User: The target is a class I SAM-dependent methyltransferase from Thiomicrospira.

Target sequence: MWNEKYDRDDFLYGTEPNEFLRIASLVLPENANILSLAEGEGRNACYLAQQGHQVTAIDASEVGLEKAQILAEAQNVTITTQLADLNSYDMGTEQWDAIIAIFCHLAPRLRQKVAKQVIKALKPGGFYISEVYAKAQLQHNTGGPKDPDLLIDLVEIQQSMPQFNWIHAEQTEREILEGTGHTGIGWVSQVIAQKPIGNPTRPRT

Starting minibinder sequence: MVLEGRVRKEGRIYDARILVEQEGEELIAYVLLWDKNGNVILMRAIVKELREKYMDAYYDREGKPYRFEFLDIEVK

This is the structural model for those sequences.
């Protein structure tokens, strides 16, 4: 249970942003409206807020989101948190400049549902940014779930959003030092994907 | 430090956004370039030299540096 994992005096994943997200966020427009999925303790949402963005962070852990607000106060930024179960959360339609999912490991049926919601909820030209452990991670003790069904290879991500423009799509290894929960060499799938801007059969002036 | 504007790299002009940070003993640039066709390039480079009118940086310590000539770069 994530409430029990977050119920500690320290931050399980640290207070620094995910390194991939820090770089990937360069694609974002100024003052972007961002939805962060499975945010946990707020390290990524707070970073994006520091960069001037409007961040809504959702997670199923009330303890995690409470710690996210504590972190936001300590960093003198504002974020919106919502306790939400991704099985039932409505992300809306064409609302977000970006949707972020960092180490958001969901069961296969749920992540297929979430991918469809992401496609709908992004504005035209909006970005999906994600880093997750790939199936090769099973051979390592550096973090991530041990259930192979929760690990996600790049090809599956690309198949779930077939019409997106892939600014970055890579399955690779990297050093991950993000709190005590992510330590050492990790095998990850990384994406920066952009929803198409327009409909070529419907010109506008 | 964030630099924004246009650069010339290897004879081509790009719209650019560059994040420059000190990482240990090295100065690192995270460079995002957009070409005239909308293609996007994202790179991490080790800064060799940063001046008002250009940046010399490389992807690989063993490789040759690239020059990013600043055309109308502003610090954000």
């Amino acid at each position: 249970m994530w409430n029990e994992k977050y119920d500690r005096d320290d931050f399980l994943y640290g207070t620094e942003p995910n390194e991939f997200l820090r770089i990937a966020s360069l694609v974002l427009p100024e003052n972007a409206n961002i939805l962060s999925l499975a945010e946990g303790e707020g390290r990524n949402a707070c970073y994006l807020a520091q960069q001037g963005h409007q961040v809504t962070a959702i997670d199923a852990s009330e303890v995690g989101l409470e710690k996210a607000q504590i972190l936001a106060e300590a960093q003198n930024v504002t974020i919106t948190t919502q306790l939400a179960d991704l099985n039932s959360y409505d992300m809306g339609t064409e609302q977000w400049d970006a949707i972020i999912a960092i180490f958001c490991h969901l069961a296969p049926r749920l992540r297929q549902k979430v991918a469809k919601q992401v496609i709908k909820a992004l504005k035209p030209g909006g970005f999906y940014i994600s880093e997750v452990y790939a199936k090769a991670q099973l051979q390592h003790n550096t973090g991530g779930p041990k259930d192979p069904d929760l690990l996600i290879d790049l090809v599956e991500i690309q198949q779930s959003m077939p019409q997106f423009n892939w600014i970055h799509a890579e399955q690779t290894e990297r050093e991950i030092l993000e709190g005590t929960g992510h330590t050492g060499i990790g095998w990850v799938s990384q994406v920066i994907a952009q929803k198409p801007i327009g409909n070529p059969t419907r010109p506008r002036t | 430090m964030v630099l924004e504007g246009r650069v010339r790299k290897e004879g081509r002009i790009y719209d650019a956004r560059i994040l420059v940070e000190q990482e240990g003993e090295e100065l690192i640039a995270y460079v995002l370039l957009w070409d005239k066709n909308g293609n996007v390039i994202l790179m991490r480079a080790i800064v060799k030299e940063l001046r008002e009118k250009y940046m010399d940086a490389y992807y690989d310590r063993e490789g040759k540096p690239y020059r990013f000539e600043f055309l109308d770069i502003e610090v954000k």

Every structure here, like every gain, loss or lack of change in binding, is computed rather than measured.

Is binding gained or reduced with Y30L in the binder?

Reply: Neither; predicted binding is about the same. On the binder's fourth strand, Y30 hydrogen-bonds to target R22 and rests against target I23. Leucine gives up the hydrogen bond but touches both residues, while binder L42 picks up target H168 and I192. The hydroxyl therefore seems dispensable, or its loss is offset. The starting sequence remains the working design.

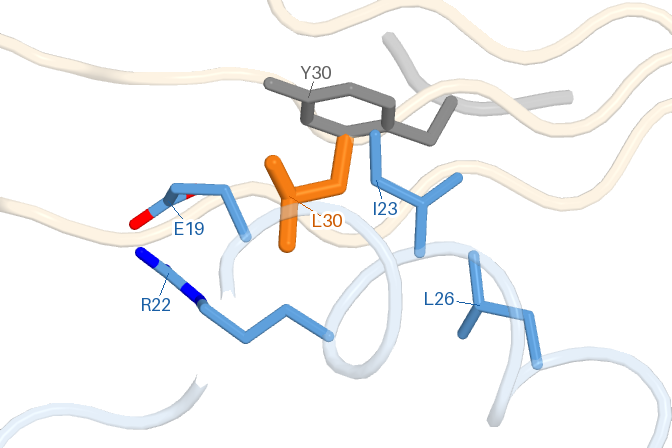
Y30L beside target E19, R22, I23 and L26, with the old side chain gray, the new one orange and target residues blue. These views use one predicted model apiece and draw its polar contacts as dashes; a bond that most other predictions lack is treated as absent in the text.

User: I'd welcome your opinion on whether R17I pushes the binder's affinity up or down.

Reply: Down, by the predictions. R17, on the third strand, lies against target L26 and hydrogen-bonds to the backbone of target L26 and L28. Isoleucine is shorter and has no side-chain donor, which probably explains the loss, although this candidate cannot be placed reliably on the target. R17 stays.

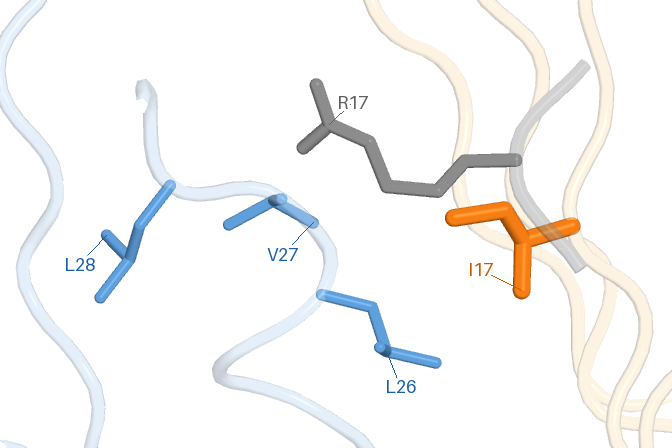
R17I with target L26, V27 and L28.

User: Describe how the K64R candidate binds compared with the working design.

Reply: It is expected to bind much as the working design does. Neither lysine nor arginine at this loop position keeps a lasting contact with the target. The binder shifts and its L42 meets target H168, but with no evident benefit, so the substitution is not kept.

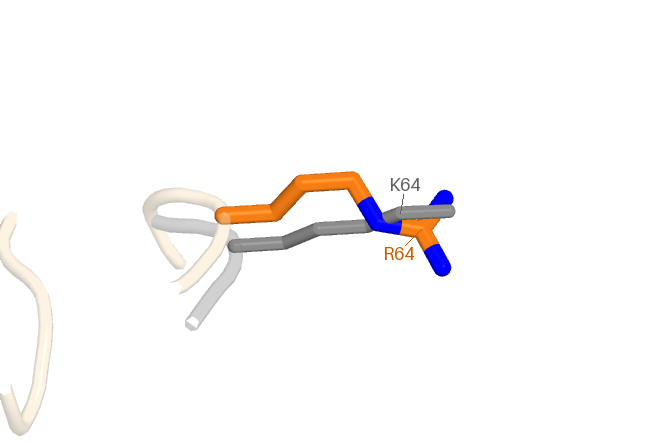
K64R, with the old binder overlaid on the new pose and no target residue near enough to draw.

User: True or false: compared with the working design, K76M changes binding very little.

Reply: True, as modelled. K76, at the binder's C-terminus, forms a salt bridge with target E30, whereas methionine finds no stable partner. A charge pair at a chain end is often mobile and exposed to water, which may be why losing this one costs so little. The working design is unchanged.

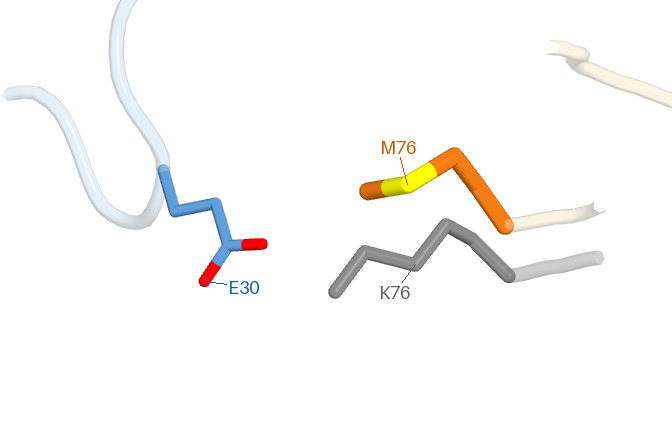
K76M with target E30.

User: Is binding gained or reduced with E21R/Y30F?

Reply: Predicted binding is reduced. Binder E21, on the third strand, forms a salt bridge with target R22, to which binder Y30 also hydrogen-bonds. Arginine would bring like charges together, and phenylalanine lacks the hydroxyl. Since Y30L tolerates losing that group, the charge reversal is the likelier cause, but it is not tested alone and the candidate's placement is uncertain. Neither substitution is kept.

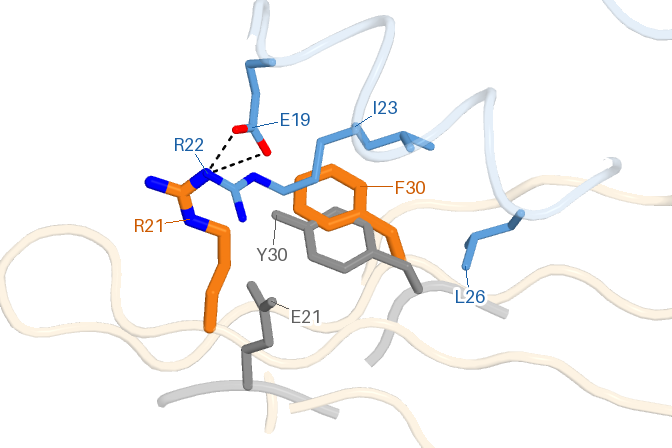
E21R/Y30F with target E19, R22, I23 and L26.

User: In your opinion, does R17L/E21D push affinity up or down?

Reply: Down, and by a large predicted margin. Leucine cannot make R17's hydrogen bonds to the target backbone, and aspartate keeps E21's charge with less reach toward target R22. Either could contribute, and no dependable bound arrangement emerges to show which contacts survive. Both are set aside.

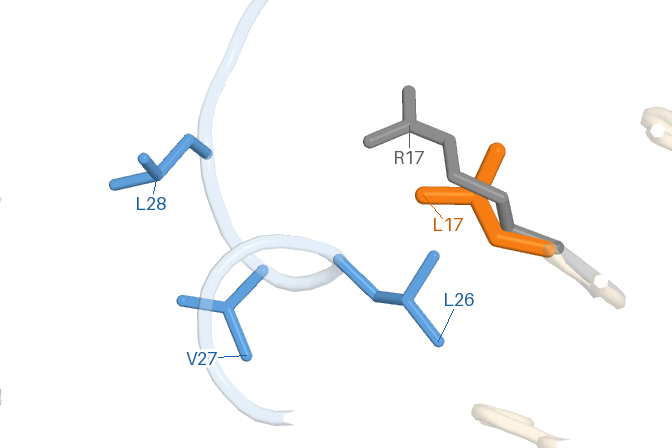
R17L with target L26, V27 and L28, the candidate overlaid on the working design's pose.

User: Describe how the L32F candidate binds compared with the working design.

Reply: It is predicted to bind far more tightly. On the fourth strand, L32 touches target L26 and V27; phenylalanine keeps both and also reaches I23 and A24 on the same helix. The larger ring appears to fill nonpolar space that leucine leaves open. The binder also resettles: its L19 gains target I23, its V40 gains target V27, and its L42 trades target I23 for H168. L32F joins the working design.

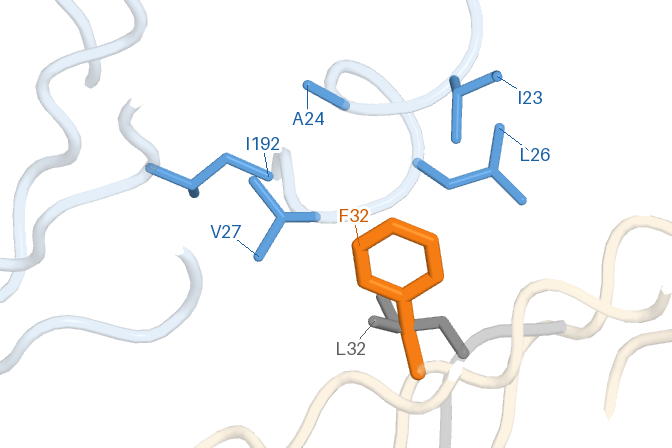
L32F with target I23, A24, L26, V27 and I192.

User: True or false: added to this working design, V2R changes binding very little.

Reply: True, according to the predictions. V2, on the first strand, only grazes target L26, while arginine hydrogen-bonds to target Y47 and Q51. Those bonds may merely repay the cost of immobilizing a flexible side chain and displacing its water. V2 stays.

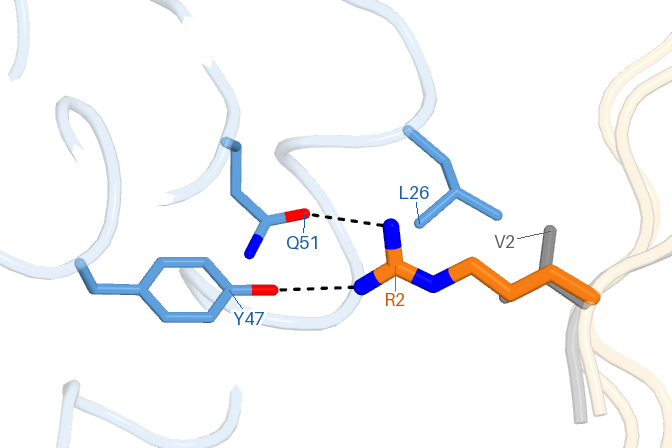
V2R with target L26, Y47 and Q51.

User: Is binding gained or reduced with E21D/V40Y?

Reply: Computed binding is sharply reduced. Aspartate preserves the salt bridge with target R22. On the fifth strand, V40 sits against target V27 and I167; tyrosine keeps I167 and hydrogen-bonds to target Q194, but leaves V27. The binder shifts, separating its F32, W34 and L42 from target I23, V27 and H168, respectively. New contacts, including binder K76 with target E30, do not compensate. Tyrosine may be too bulky here, though the paired substitutions prevent assigning blame. Neither is carried forward.

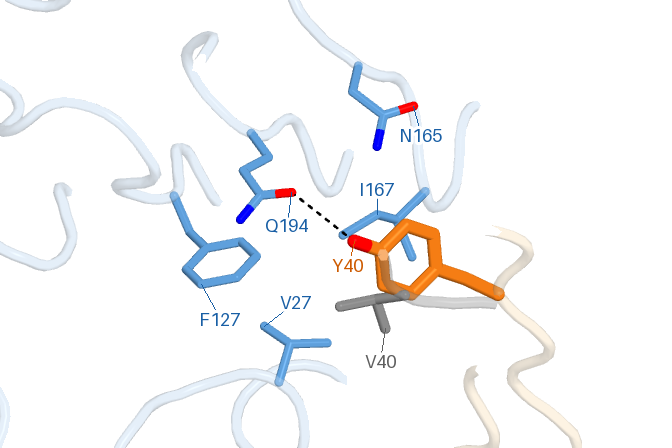
V40Y with target V27, F127, N165, I167 and Q194.

User: I'd welcome your view on whether N37Y moves affinity up or down.

Reply: Neither direction, the predictions suggest. N37 lies in a binder loop with no persistent target contact. Tyrosine reaches P203 near the target's C-terminus, but such a peripheral contact apparently adds little. The working design keeps N37.

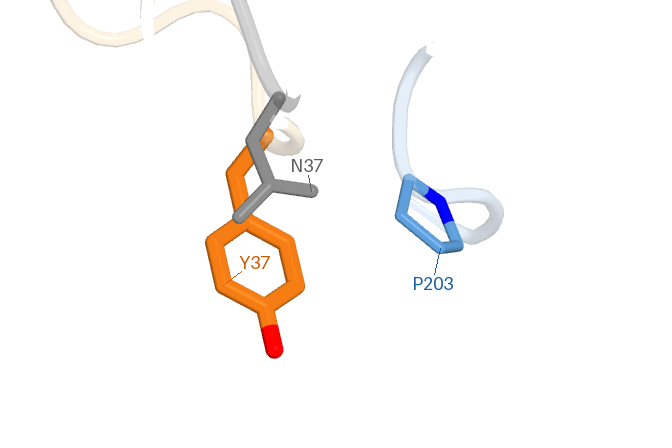
N37Y with target P203.

User: How does the R17M candidate bind compared with the working design?

Reply: It is predicted to bind more weakly. Methionine still lies against target L26, which binder L19 now touches too, but the hydrogen bonds to the backbone of target L26 and L28 are gone. Together with R17I, this suggests that arginine's polar tip matters and nonpolar contact cannot replace it. R17 is retained.

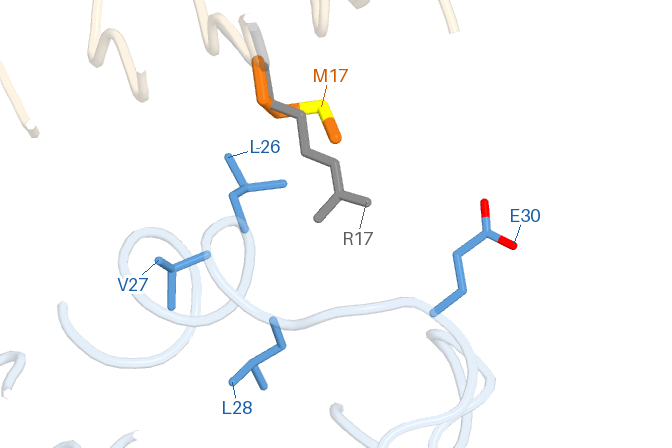
R17M with target L26, V27, L28 and E30.

User: True or false: relative to the working design, R17L/W34Y changes binding very little.

Reply: False; modelled binding deteriorates greatly. Leucine keeps contact with target L26 but loses arginine's backbone hydrogen bonds. On the fourth strand, W34 rests on target V27, whereas the smaller tyrosine only brushes L26 and V27. Binder L19 also moves from target I23 to L26. Both substitutions plausibly contribute, and neither is kept.

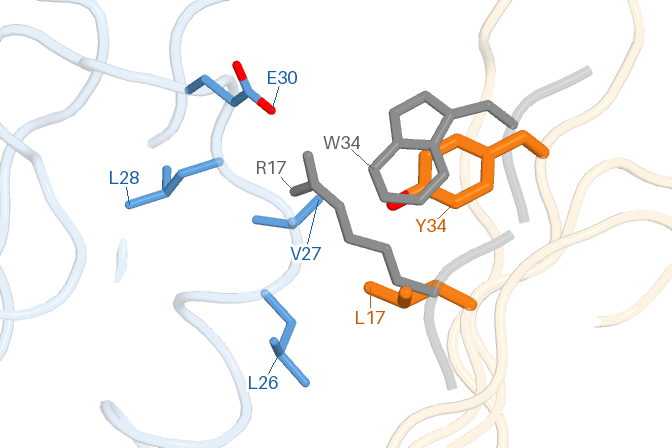
R17L/W34Y with target L26, V27, L28 and E30.

User: Is binding gained or reduced with F32Y?

Reply: Reduced, in the predictions. Tyrosine still touches target L26 and V27 and adds a hydrogen bond to the backbone of target I23, but loses phenylalanine's packing against I23 and A24. Accommodating a hydroxyl in this nonpolar spot probably costs more than the bond returns. F32 stays.

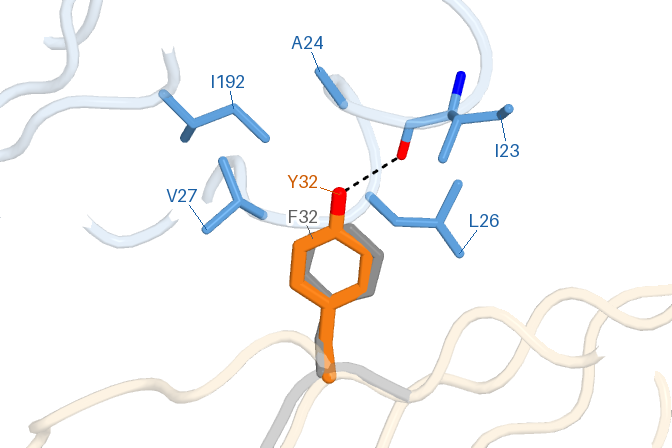
F32Y with target I23, A24, L26, V27 and I192.

User: Would you say W34V pushes affinity up or down?

Reply: Down, with a large predicted loss. Tryptophan covers target V27, while the much shorter valine makes no sustained contact. Binder L19 and F32 also lose target I23, and binder V40 loses V27. The broad ring thus seems to support the neighboring packing as well as its own, and it remains in the working design.

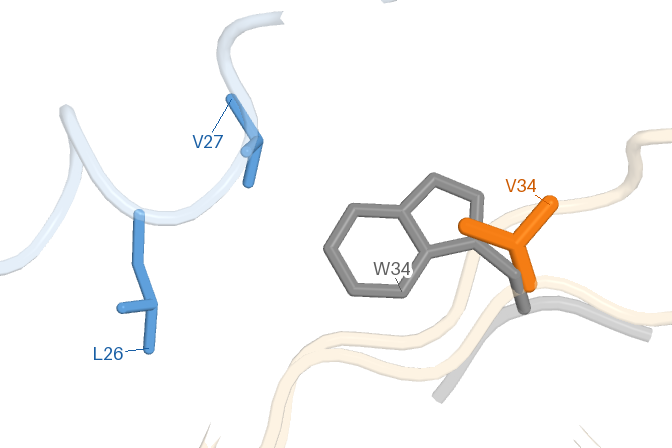
W34V with target L26 and V27.

User: Describe how the V40I/L42F candidate binds compared with the working design.

Reply: It is expected to bind more tightly. Both positions lie on the fifth strand. I40 keeps valine's contacts with target V27 and I167 and adds F127, while F42 keeps leucine's contact with target H168 and adds I23. Binder F32 meanwhile exchanges target I23 for I192. The larger nonpolar side chains probably fit more snugly between the target's helix and strands, though neither can be credited separately. Both enter the working design.

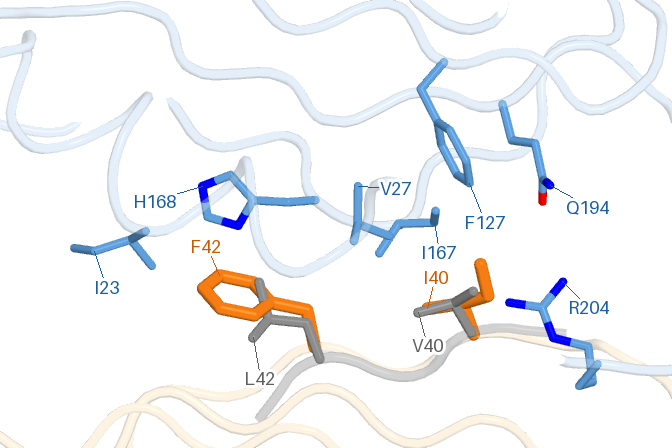
V40I/L42F with target residues including I23, V27, F127, I167 and H168.

User: True or false: against the updated working design, R17L/I40Q changes binding very little.

Reply: False; predicted binding falls steeply. Leucine removes R17's hydrogen-bond donors, and glutamine puts a polar amide where I40 meets target V27, F127 and I167. Both could hurt, but that is an inference from the old contacts, because the candidate has no trustworthy docked position. Neither is adopted.

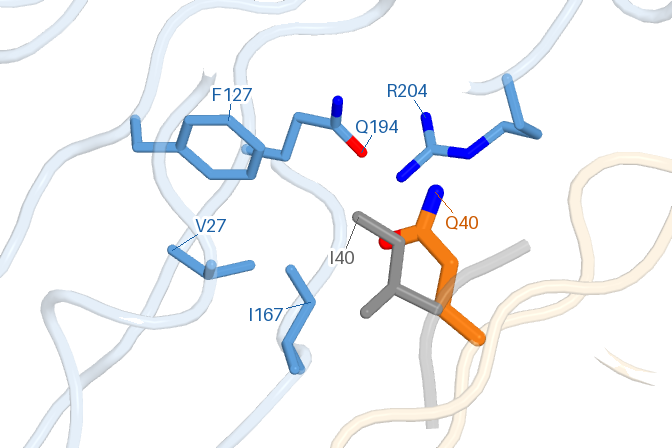
I40Q with target V27, F127, I167, Q194 and R204, the candidate overlaid on the working design's pose.

User: Is binding gained or reduced with F32E/N37V?

Reply: Greatly reduced, as computed. F32 nestles among target A24, L26, V27 and I192, where glutamate would bring a charge into nonpolar surroundings. Binder N37 has no regular partner and tolerates tyrosine, so F32E is the stronger suspect. Still, it is not isolated, and how this candidate would sit is unclear. The working design stands.

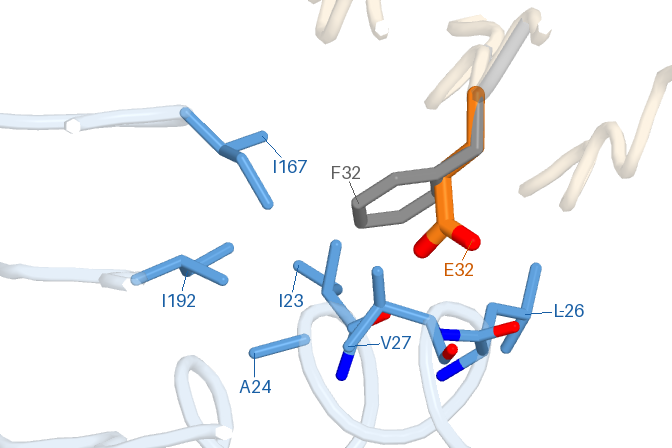
F32E with target I23, A24, L26, V27, I167 and I192, the candidate overlaid on the working design's pose.

User: Which design is best overall, and what does this target want from a binder?

Reply: The best carries L32F/V40I/L42F. It is predicted to bind far better than the starting design, and its interface is modelled with confidence.

Final sequence: MVLEGRVRKEGRIYDARILVEQEGEELIAYVFLWDKNGNIIFMRAIVKELREKYMDAYYDREGKPYRFEFLDIEVK

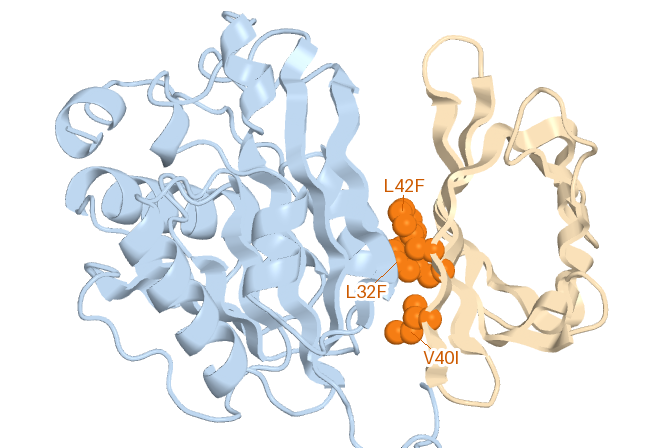
The whole final complex, with the target pale blue, the binder pale orange and the L32F/V40I/L42F side chains as orange spheres.

The predictions favor a nonpolar sheet face covering the target's helix at I23, A24, L26 and V27 and extending to its strand residues F127, I167, H168 and I192. On the binder, that means phenylalanine at 32, tryptophan at 34, and isoleucine at 40 paired with phenylalanine at 42. Binder L19 and Y30 add contact with target I23, and leucine is tolerated at 30 in the starting design.

Among polar contacts, they most clearly favor binder R17, with its hydrogen bonds to the backbone of target L26 and L28. Keeping binder E21 opposite target R22 also looks prudent, though it is only ever changed alongside another residue.

They disfavor nonpolar replacements at binder position 17, a hydroxyl at 32 and a small side chain at 34. Paired substitutions also caution against a charge at 32 and tyrosine or glutamine at 40. The substitutions at binder positions 2, 37, 64 and 76 leave predicted affinity about the same, even when they add contacts, so the fit of the central nonpolar patch appears to offer more than the periphery does.